# Designing a minibinder against ribosome-binding factor A

Target, ribosome-binding factor A: MESKRQQKFAGLLQEELAAVFQKEGAAYLPNTLVTITKVRVSPDLAVAKVYLSFLNTSNTTLSVNTVNAHAGEIRYKLGSRIRHQARVVPTLTFFLDDTNEYVEHMDKIFDKISRERKDDELSEDVGSPDHDDEAKAV

Starting minibinder: QPFFVIDLNKFLKMSEKEKIREIAEFFYYFYLANKPEKFSEKEIYKLIKKFLRKFGFSEKKADEAFEEFLKLLEQ

Structure prediction before any mutation:
């Protein structure tokens, strides 16, 4: 369990990283839809794990690897934004938050739905009944 | 901007109405940046549904978000 200090700092980082990506992410990955799902910080606040989910790319591993290749530059820009709020700018490592369980489940459901829905391209029905809530619920 | 980001923590704290508006605006700007030749409106609907399912939201909200997206296009 993370402390309140870790939770507060993680929340700050998530908001500020979103702003960094919003302004400058195109330099790394143009035309990308990304969600920052979670940030977790070490107890000493020196290391941050940033979890990303990519929506519109066929190669999410390449996307996350590209972001990690720029982690130092992203950290520098993050530091410029939080300099007056934080003593330490954490090192950043980016991870996919497209776990096999969620992505595999979605892929199987889409395959079944696509076979069942041939005539209405406007409606892409997801036949999963709000499906596996225990792992991927809001 | 061709890079579009959602802060999921902030998104989850929004009201349902705010979530619908946020989704619609997010995909509206994505659609404008890509022009219809790269993405049809039907493809945007698919992306909205994919987003909602990936994060455990009801698929029924996809219709609401897409209607808001269409309203933004009419402006």
């Amino acid at each position: 369990m993370e402390s309140k200090r870790q939770q507060k700092f993680a929340g700050l980082l998530q908001e500020e990283l979103a702003a960094v990506f919003q302004k400058e992410g195109a330099a790394y990955l143009p035309n990308t839809l990304v969600t920052i799902t979670k940030v977790r910080v070490s107890p000493d606040l020196a290391v941050a794990k940033v979890y990303l989910s990519f929506l519109n790319t066929s190669n999410t591993t390449l996307s996350v690897n590209t972001v990690n290749a720029h982690a130092g530059e992203i950290r520098y820009k993050l530091g410029s934004r939080i300099r007056h709020q934080a003593r330490v700018v954490p090192t950043l490592t980016f991870f996919l938050d497209d776990t096999n369980e969620y992505v595999e489940h979605m892929d199987k459901i889409f395959d079944k739905i696509s076979r069942e829905r041939k005539d209405d391209e406007l409606s892409e029905d997801v036949g999963s009944p709000d499906h596996d809530d225990e792992a991927k619920a809001v | 901007q061709p890079f579009f980001v959602i802060d999921l923590n902030k998104f989850l704290k929004m009201s349902e109405k705010e979530k619908i508006r946020e989704i619609a605006e997010f995909f509206y700007y994505f659609y404008l940046a890509n022009k219809p030749e790269k993405f049809s409106e039907k493809e945007i609907y698919k992306l909205i549904k994919k987003f909602l399912r990936k994060f455990g939201f009801s698929e029924k909200k996809a219709d609401e978000a897409f209607e808001e997206f269409l309203k933004l296009l009419e402006q």

Every structure and binding outcome described here was predicted by computer rather than measured.

## The N-terminal strand and neighbouring helices

The first mutant carried the binder swap P2N, which left the modelled interaction about as strong as before. In the N-terminal loop, Asn2 kept proline's backbone hydrogen bond to target Asn31 and added one to Thr32. However, the binder shifted, and its Phe55 lost contact with target Ser53. The starting design remained the parent sequence.

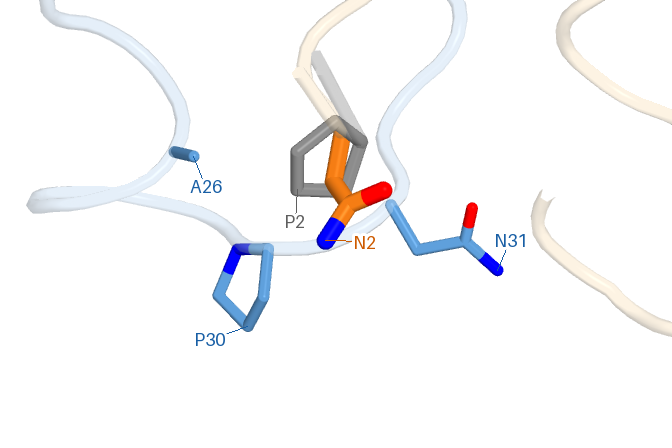
P2N beside target Ala26, Pro30 and Asn31, with the old side chain gray, the new one orange and target residues blue. Dashes in these pictures mark polar contacts in a single prediction; the text goes by what most predictions agree on, which may be fewer bonds.

Combining F3L, N34Q and F51I weakened the predicted interaction. On the binder's strand, Leu3 failed to reach target Phe21, Leu29 and Val34 as phenylalanine had. In helix 3, Ile51 lost target Leu55, while Gln34 in helix 2 met target Asn56 in a different binding arrangement. Reduced hydrophobic contact was a plausible cause, though no swap was isolated.

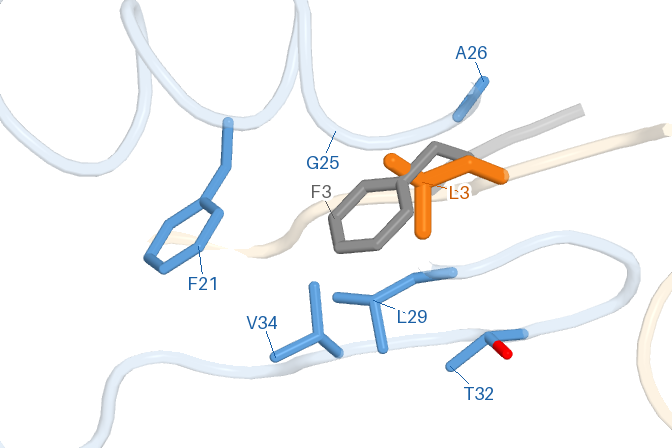
F3L among target Phe21, Gly25, Ala26, Leu29, Thr32 and Val34.

K50Y also made the modelled interaction weaker. Lys50 in binder helix 3 had only grazed target Leu55, whereas tyrosine lay against target Tyr102, His105, Met106 and Ile109 and hydrogen-bonded to the backbone there. These gains did not explain the outcome, although the binder moved and its Phe55 again left target Ser53.

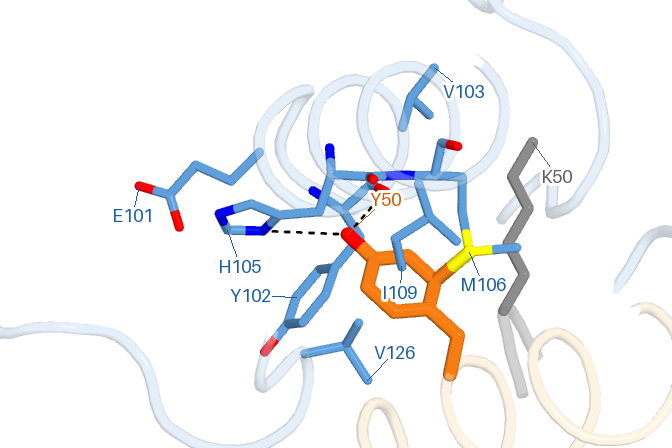
K50Y with target Tyr102, His105, Met106 and Ile109.

With Q1S, F3T and E59Q together, the modelled interaction became much stronger. Binder Gln1 had scarcely reached target Ala26, but Ser1 rested against Pro30 and Asn31. Binder Thr3 gave up the ring's contacts with target Thr32 and Val34, stayed against Phe21, and hydrogen-bonded to the backbone of Gly25, Ala26 and Leu29.

Threonine offers both a methyl group and a hydroxyl, which may suit a site where a target helix ends and exposes backbone beside hydrophobic side chains. Position 59, in binder helix 4, made no lasting contact before or after. The contacts therefore pointed to the N-terminal swaps without establishing either as the cause. All three were carried into the new parent sequence.

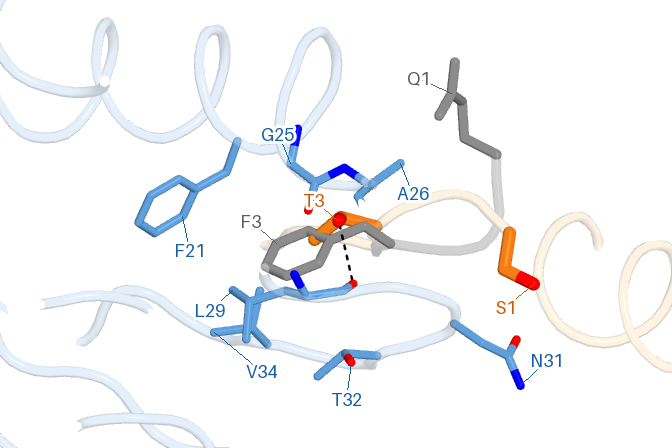
F3T and Q1S with target Phe21, Gly25, Ala26, Leu29 and Asn31.

## Along the edge of the target's sheet

A mutant bearing L8T, F26T and F57N had a far weaker predicted interaction. Leu8, in binder helix 1, had covered target Thr35 and Thr37. Threonine added hydrogen bonds, including one to target Gln14, but lost Thr35, as did binder Phe55. Binder Thr26 still touched target Leu33, and loop position 57 stayed out of the interface. The new polar bonds may have been poor compensation for lost hydrophobic bulk.

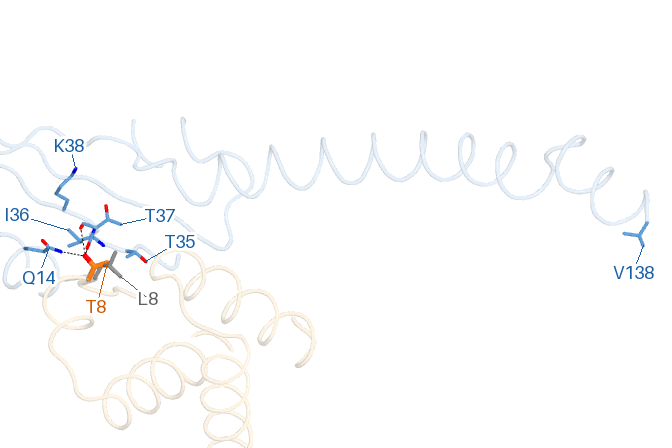
L8T near target Gln14, Thr35, Ile36 and Thr37.

F55E made little difference to modelled binding. Phe55 in binder helix 3 had leaned on target Thr35 and Thr37, while glutamate found no stable partner. The ring thus appeared dispensable here, but the swap was not retained.

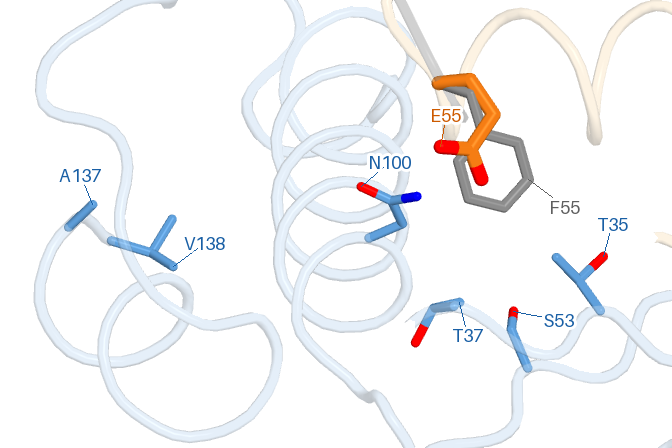
F55E near target Thr35, Thr37, Ser53 and Asn100.

F4N, D7F and N34Q together greatly weakened the modelled interaction. In the parent sequence, Phe4 lay against target Asn31 and Leu33 while its backbone paired with Thr32 and Val34. Binder Asp7 hydrogen-bonded to target Gln14, and binder Asn34 to target Asn31. The mutant could not be placed reliably, so its contacts were unknown and no single swap could be blamed.

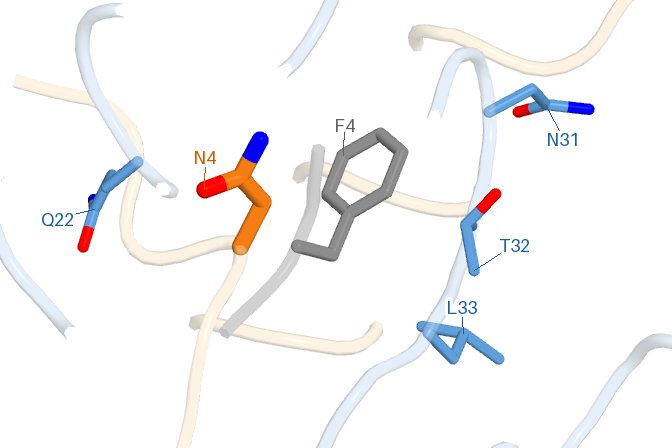
F4N, laid onto the parent's pose, with target Gln22, Asn31, Thr32 and Leu33.

After the swaps F4Y, L12Y and R53K, predicted binding was again much weaker. Binder Tyr4 preserved the backbone pairing and the contact with target Leu33 but lost Asn31. In helix 3, Lys53 did not keep arginine's salt bridge to target Asp107. Position 12 in helix 1 made no sustained contact in either form. Either loss could have contributed.

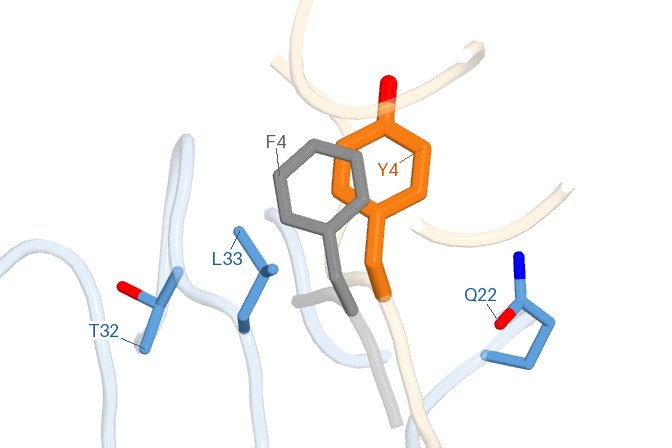
F4Y with target Gln22, Thr32 and Leu33, the old binder laid onto the new pose.

When F4Y was accompanied by L12K and F57Y, the modelled interaction was essentially unchanged. This time Tyr4 reproduced phenylalanine's contacts, including target Asn31, and binder positions 12 and 57 remained outside the interface. Tyrosine could evidently be accommodated in some sequence contexts. The parent sequence was kept.

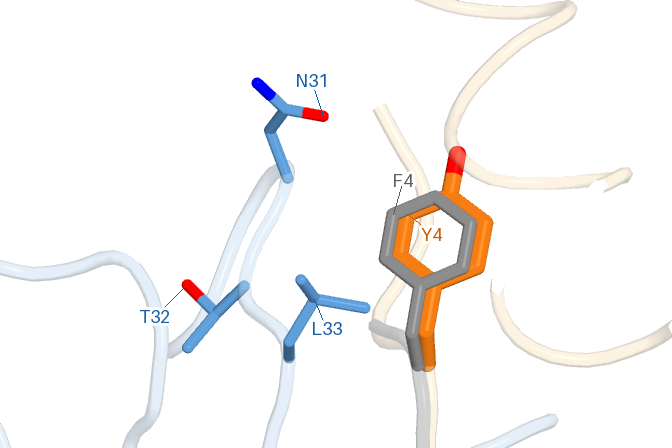
F4Y beside target Asn31, Thr32 and Leu33.

## Helix 3 and the N-terminal segment

The single swap E41K strengthened the modelled interaction. Neither glutamate nor lysine at this position in binder helix 3 made lasting contact with the target, so contacts did not explain the gain. Reversing the charge might have altered longer-range electrostatics or the helix itself. Lys41 became part of the parent sequence.

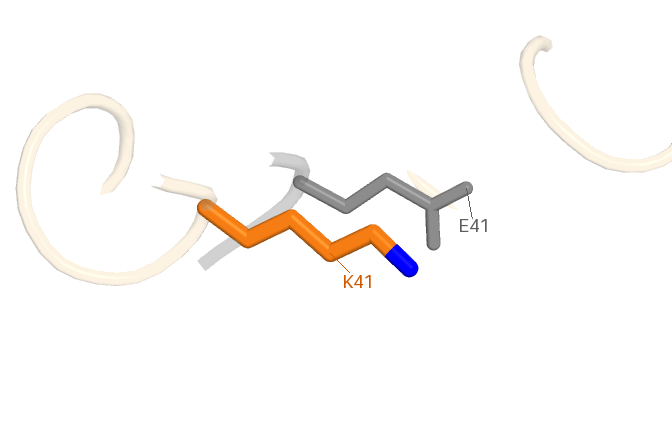
E41K, with no target residue close enough to be drawn.

Introducing S1F, P2Y and F4A made the predicted interaction far weaker. Binder Phe1 left target Pro30 and Asn31, and Tyr2 exchanged the backbone bond to Asn31 for contact with target Gln22. Binder Ala4 retained only its backbone pairing with target Val34, while Thr3 lost target Leu29. Together the swaps seemed to peel the N-terminus away from the target's loop.

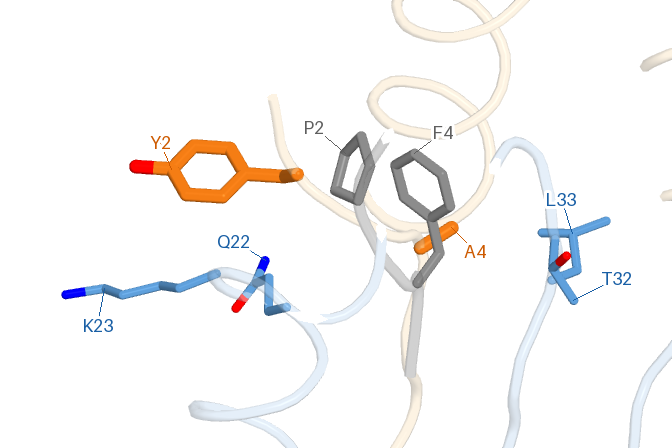
F4A and P2Y with target Gln22, Lys23, Thr32 and Leu33, the old binder laid onto the new pose.

K50Y, repeated on the current parent sequence, weakened modelled binding sharply. Here binder Lys50 had hydrogen-bonded to the backbone of target Leu55 and formed a salt bridge with Glu104. Tyrosine replaced these with contacts to target His105, Met106 and Ile109, while binder Phe27 lost target Leu33 and binder Phe55 lost target Thr35. In both backgrounds, the ring appeared to draw the binder toward another patch at the expense of the original site.

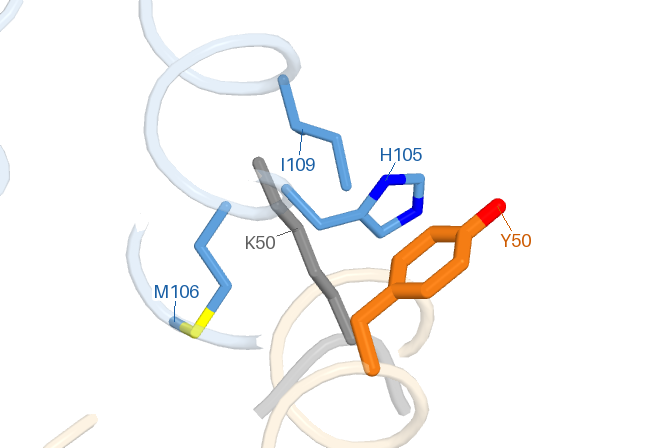
K50Y with target His105, Met106 and Ile109, the old binder laid onto the new pose.

## The paired strands and their flanking residues

F4Y alone gave a much weaker modelled interaction. Binder Tyr4 lost contact with target Asn31 and the backbone bond to Thr32, and binder Lys50 lost its hydrogen bond to target Leu55. The added hydroxyl may make the ring harder to seat. Consistent with this, the only Tyr4 mutant that maintained predicted binding also maintained the Asn31 contact.

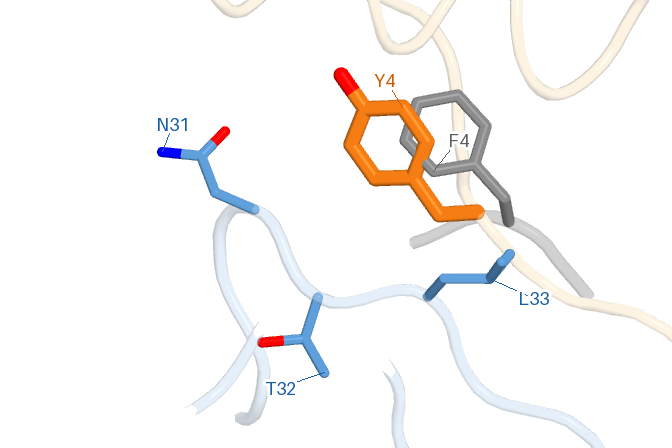
F4Y with target Asn31, Thr32 and Leu33.

D7N, A33G and F55Y jointly weakened the predicted interaction. On the binder's strand, Asn7 bonded to target Gln14 as aspartate had. Gly33 lost a marginal contact with target Asn31, and Tyr55 only brushed target Thr35, Thr37 and Ser53. Since F55E had been tolerated, looser contact at position 55 was an incomplete explanation. Glycine may also have destabilized binder helix 2.

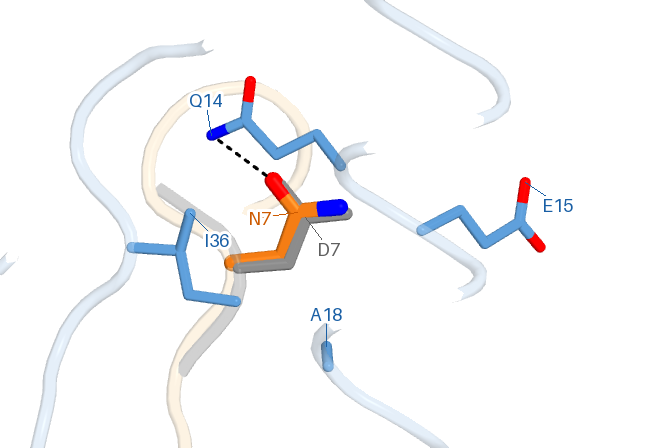
D7N near target Gln14, Glu15, Ala18 and Ile36.

The reversions S1Q and T3F, combined with F51L, left modelled binding far weaker. Binder Gln1 touched target Pro30 but not Asn31, and Phe3 regained its broad contact while forfeiting threonine's hydrogen bonds. Binder Leu51 still met target Leu55. This supported a role for the small hydroxyl-bearing residues, although F51L could have contributed.

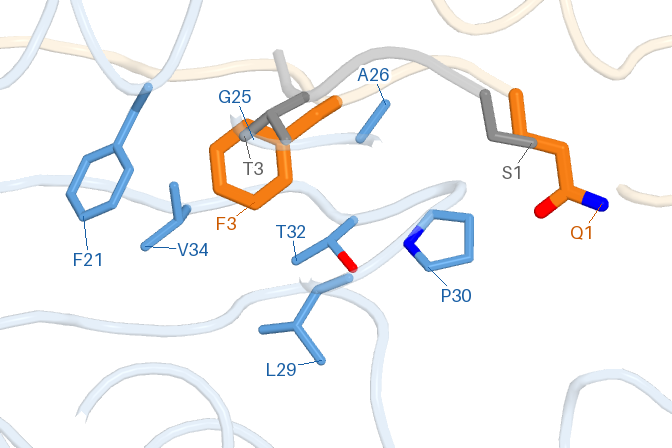
T3F and S1Q with target Phe21, Gly25, Ala26, Leu29 and Pro30.

F30L was enough to weaken the modelled interaction greatly. Phe30 in binder helix 2 had spanned target Leu33 and Asn56, whereas leucine met Asn31 instead. The binder shifted, and its Val5 lost target Val34 and Ile36. The aromatic ring probably helped to brace the strand in position.

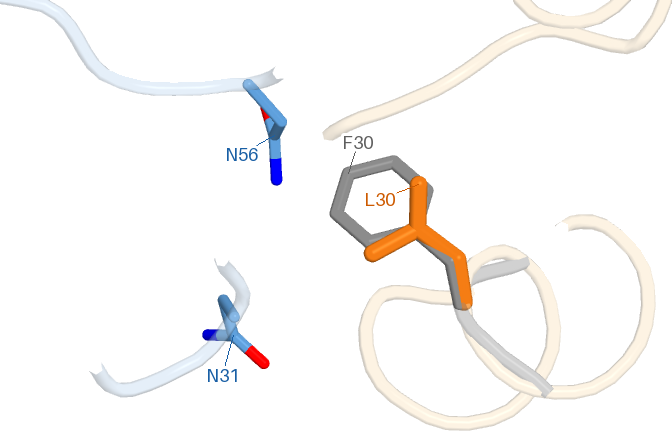
F30L with target Asn31 and Asn56, the old binder laid onto the new pose.

Repeating P2N had no appreciable effect on predicted binding. Binder Asn2 made the same backbone hydrogen bond to target Asn31 as proline, suggesting that either side chain could serve. The swap was not adopted.

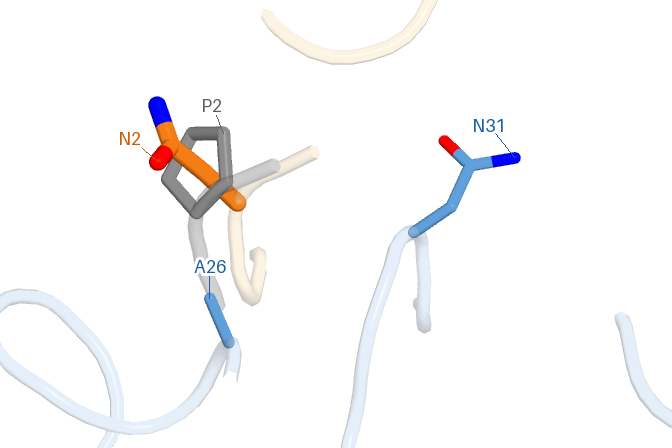
P2N beside target Ala26 and Asn31.

## The whole interface

The best design carried Q1S, F3T, E41K and E59Q. Its interface was confidently predicted, and its modelled interaction was much stronger than that of the starting design.

Final sequence: SPTFVIDLNKFLKMSEKEKIREIAEFFYYFYLANKPEKFSKKEIYKLIKKFLRKFGFSQKKADEAFEEFLKLLEQ

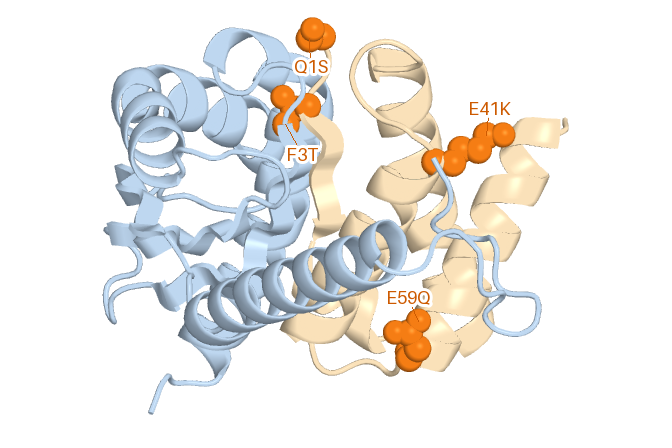
The final complex, with the target pale blue, the binder pale orange and side chains that differ from the start as orange spheres.

The predictions favored a binder whose backbone at positions 4 to 8 paired with target Thr32, Val34 and Ile36. Hydrophobic Val5, Ile6 and Leu8 lined this edge, and polar Asp7 met target Gln14. Small hydroxyl-bearing residues at binder positions 1 and 3 were favored as a pair. Single swaps gave the clearest support to phenylalanine at positions 4 and 30, around target Leu33, and to lysine at position 50, beside target Leu55 and Glu104. Lysine was also preferred to glutamate at position 41, away from the interface.

Binder position 2 tolerated asparagine, and position 55 tolerated glutamate. The predictions argued against leucine at 30, tyrosine at 50 and, in most contexts tried, any replacement of Phe4. They also disfavored gaining contacts on a neighbouring patch at the cost of those along the target's sheet.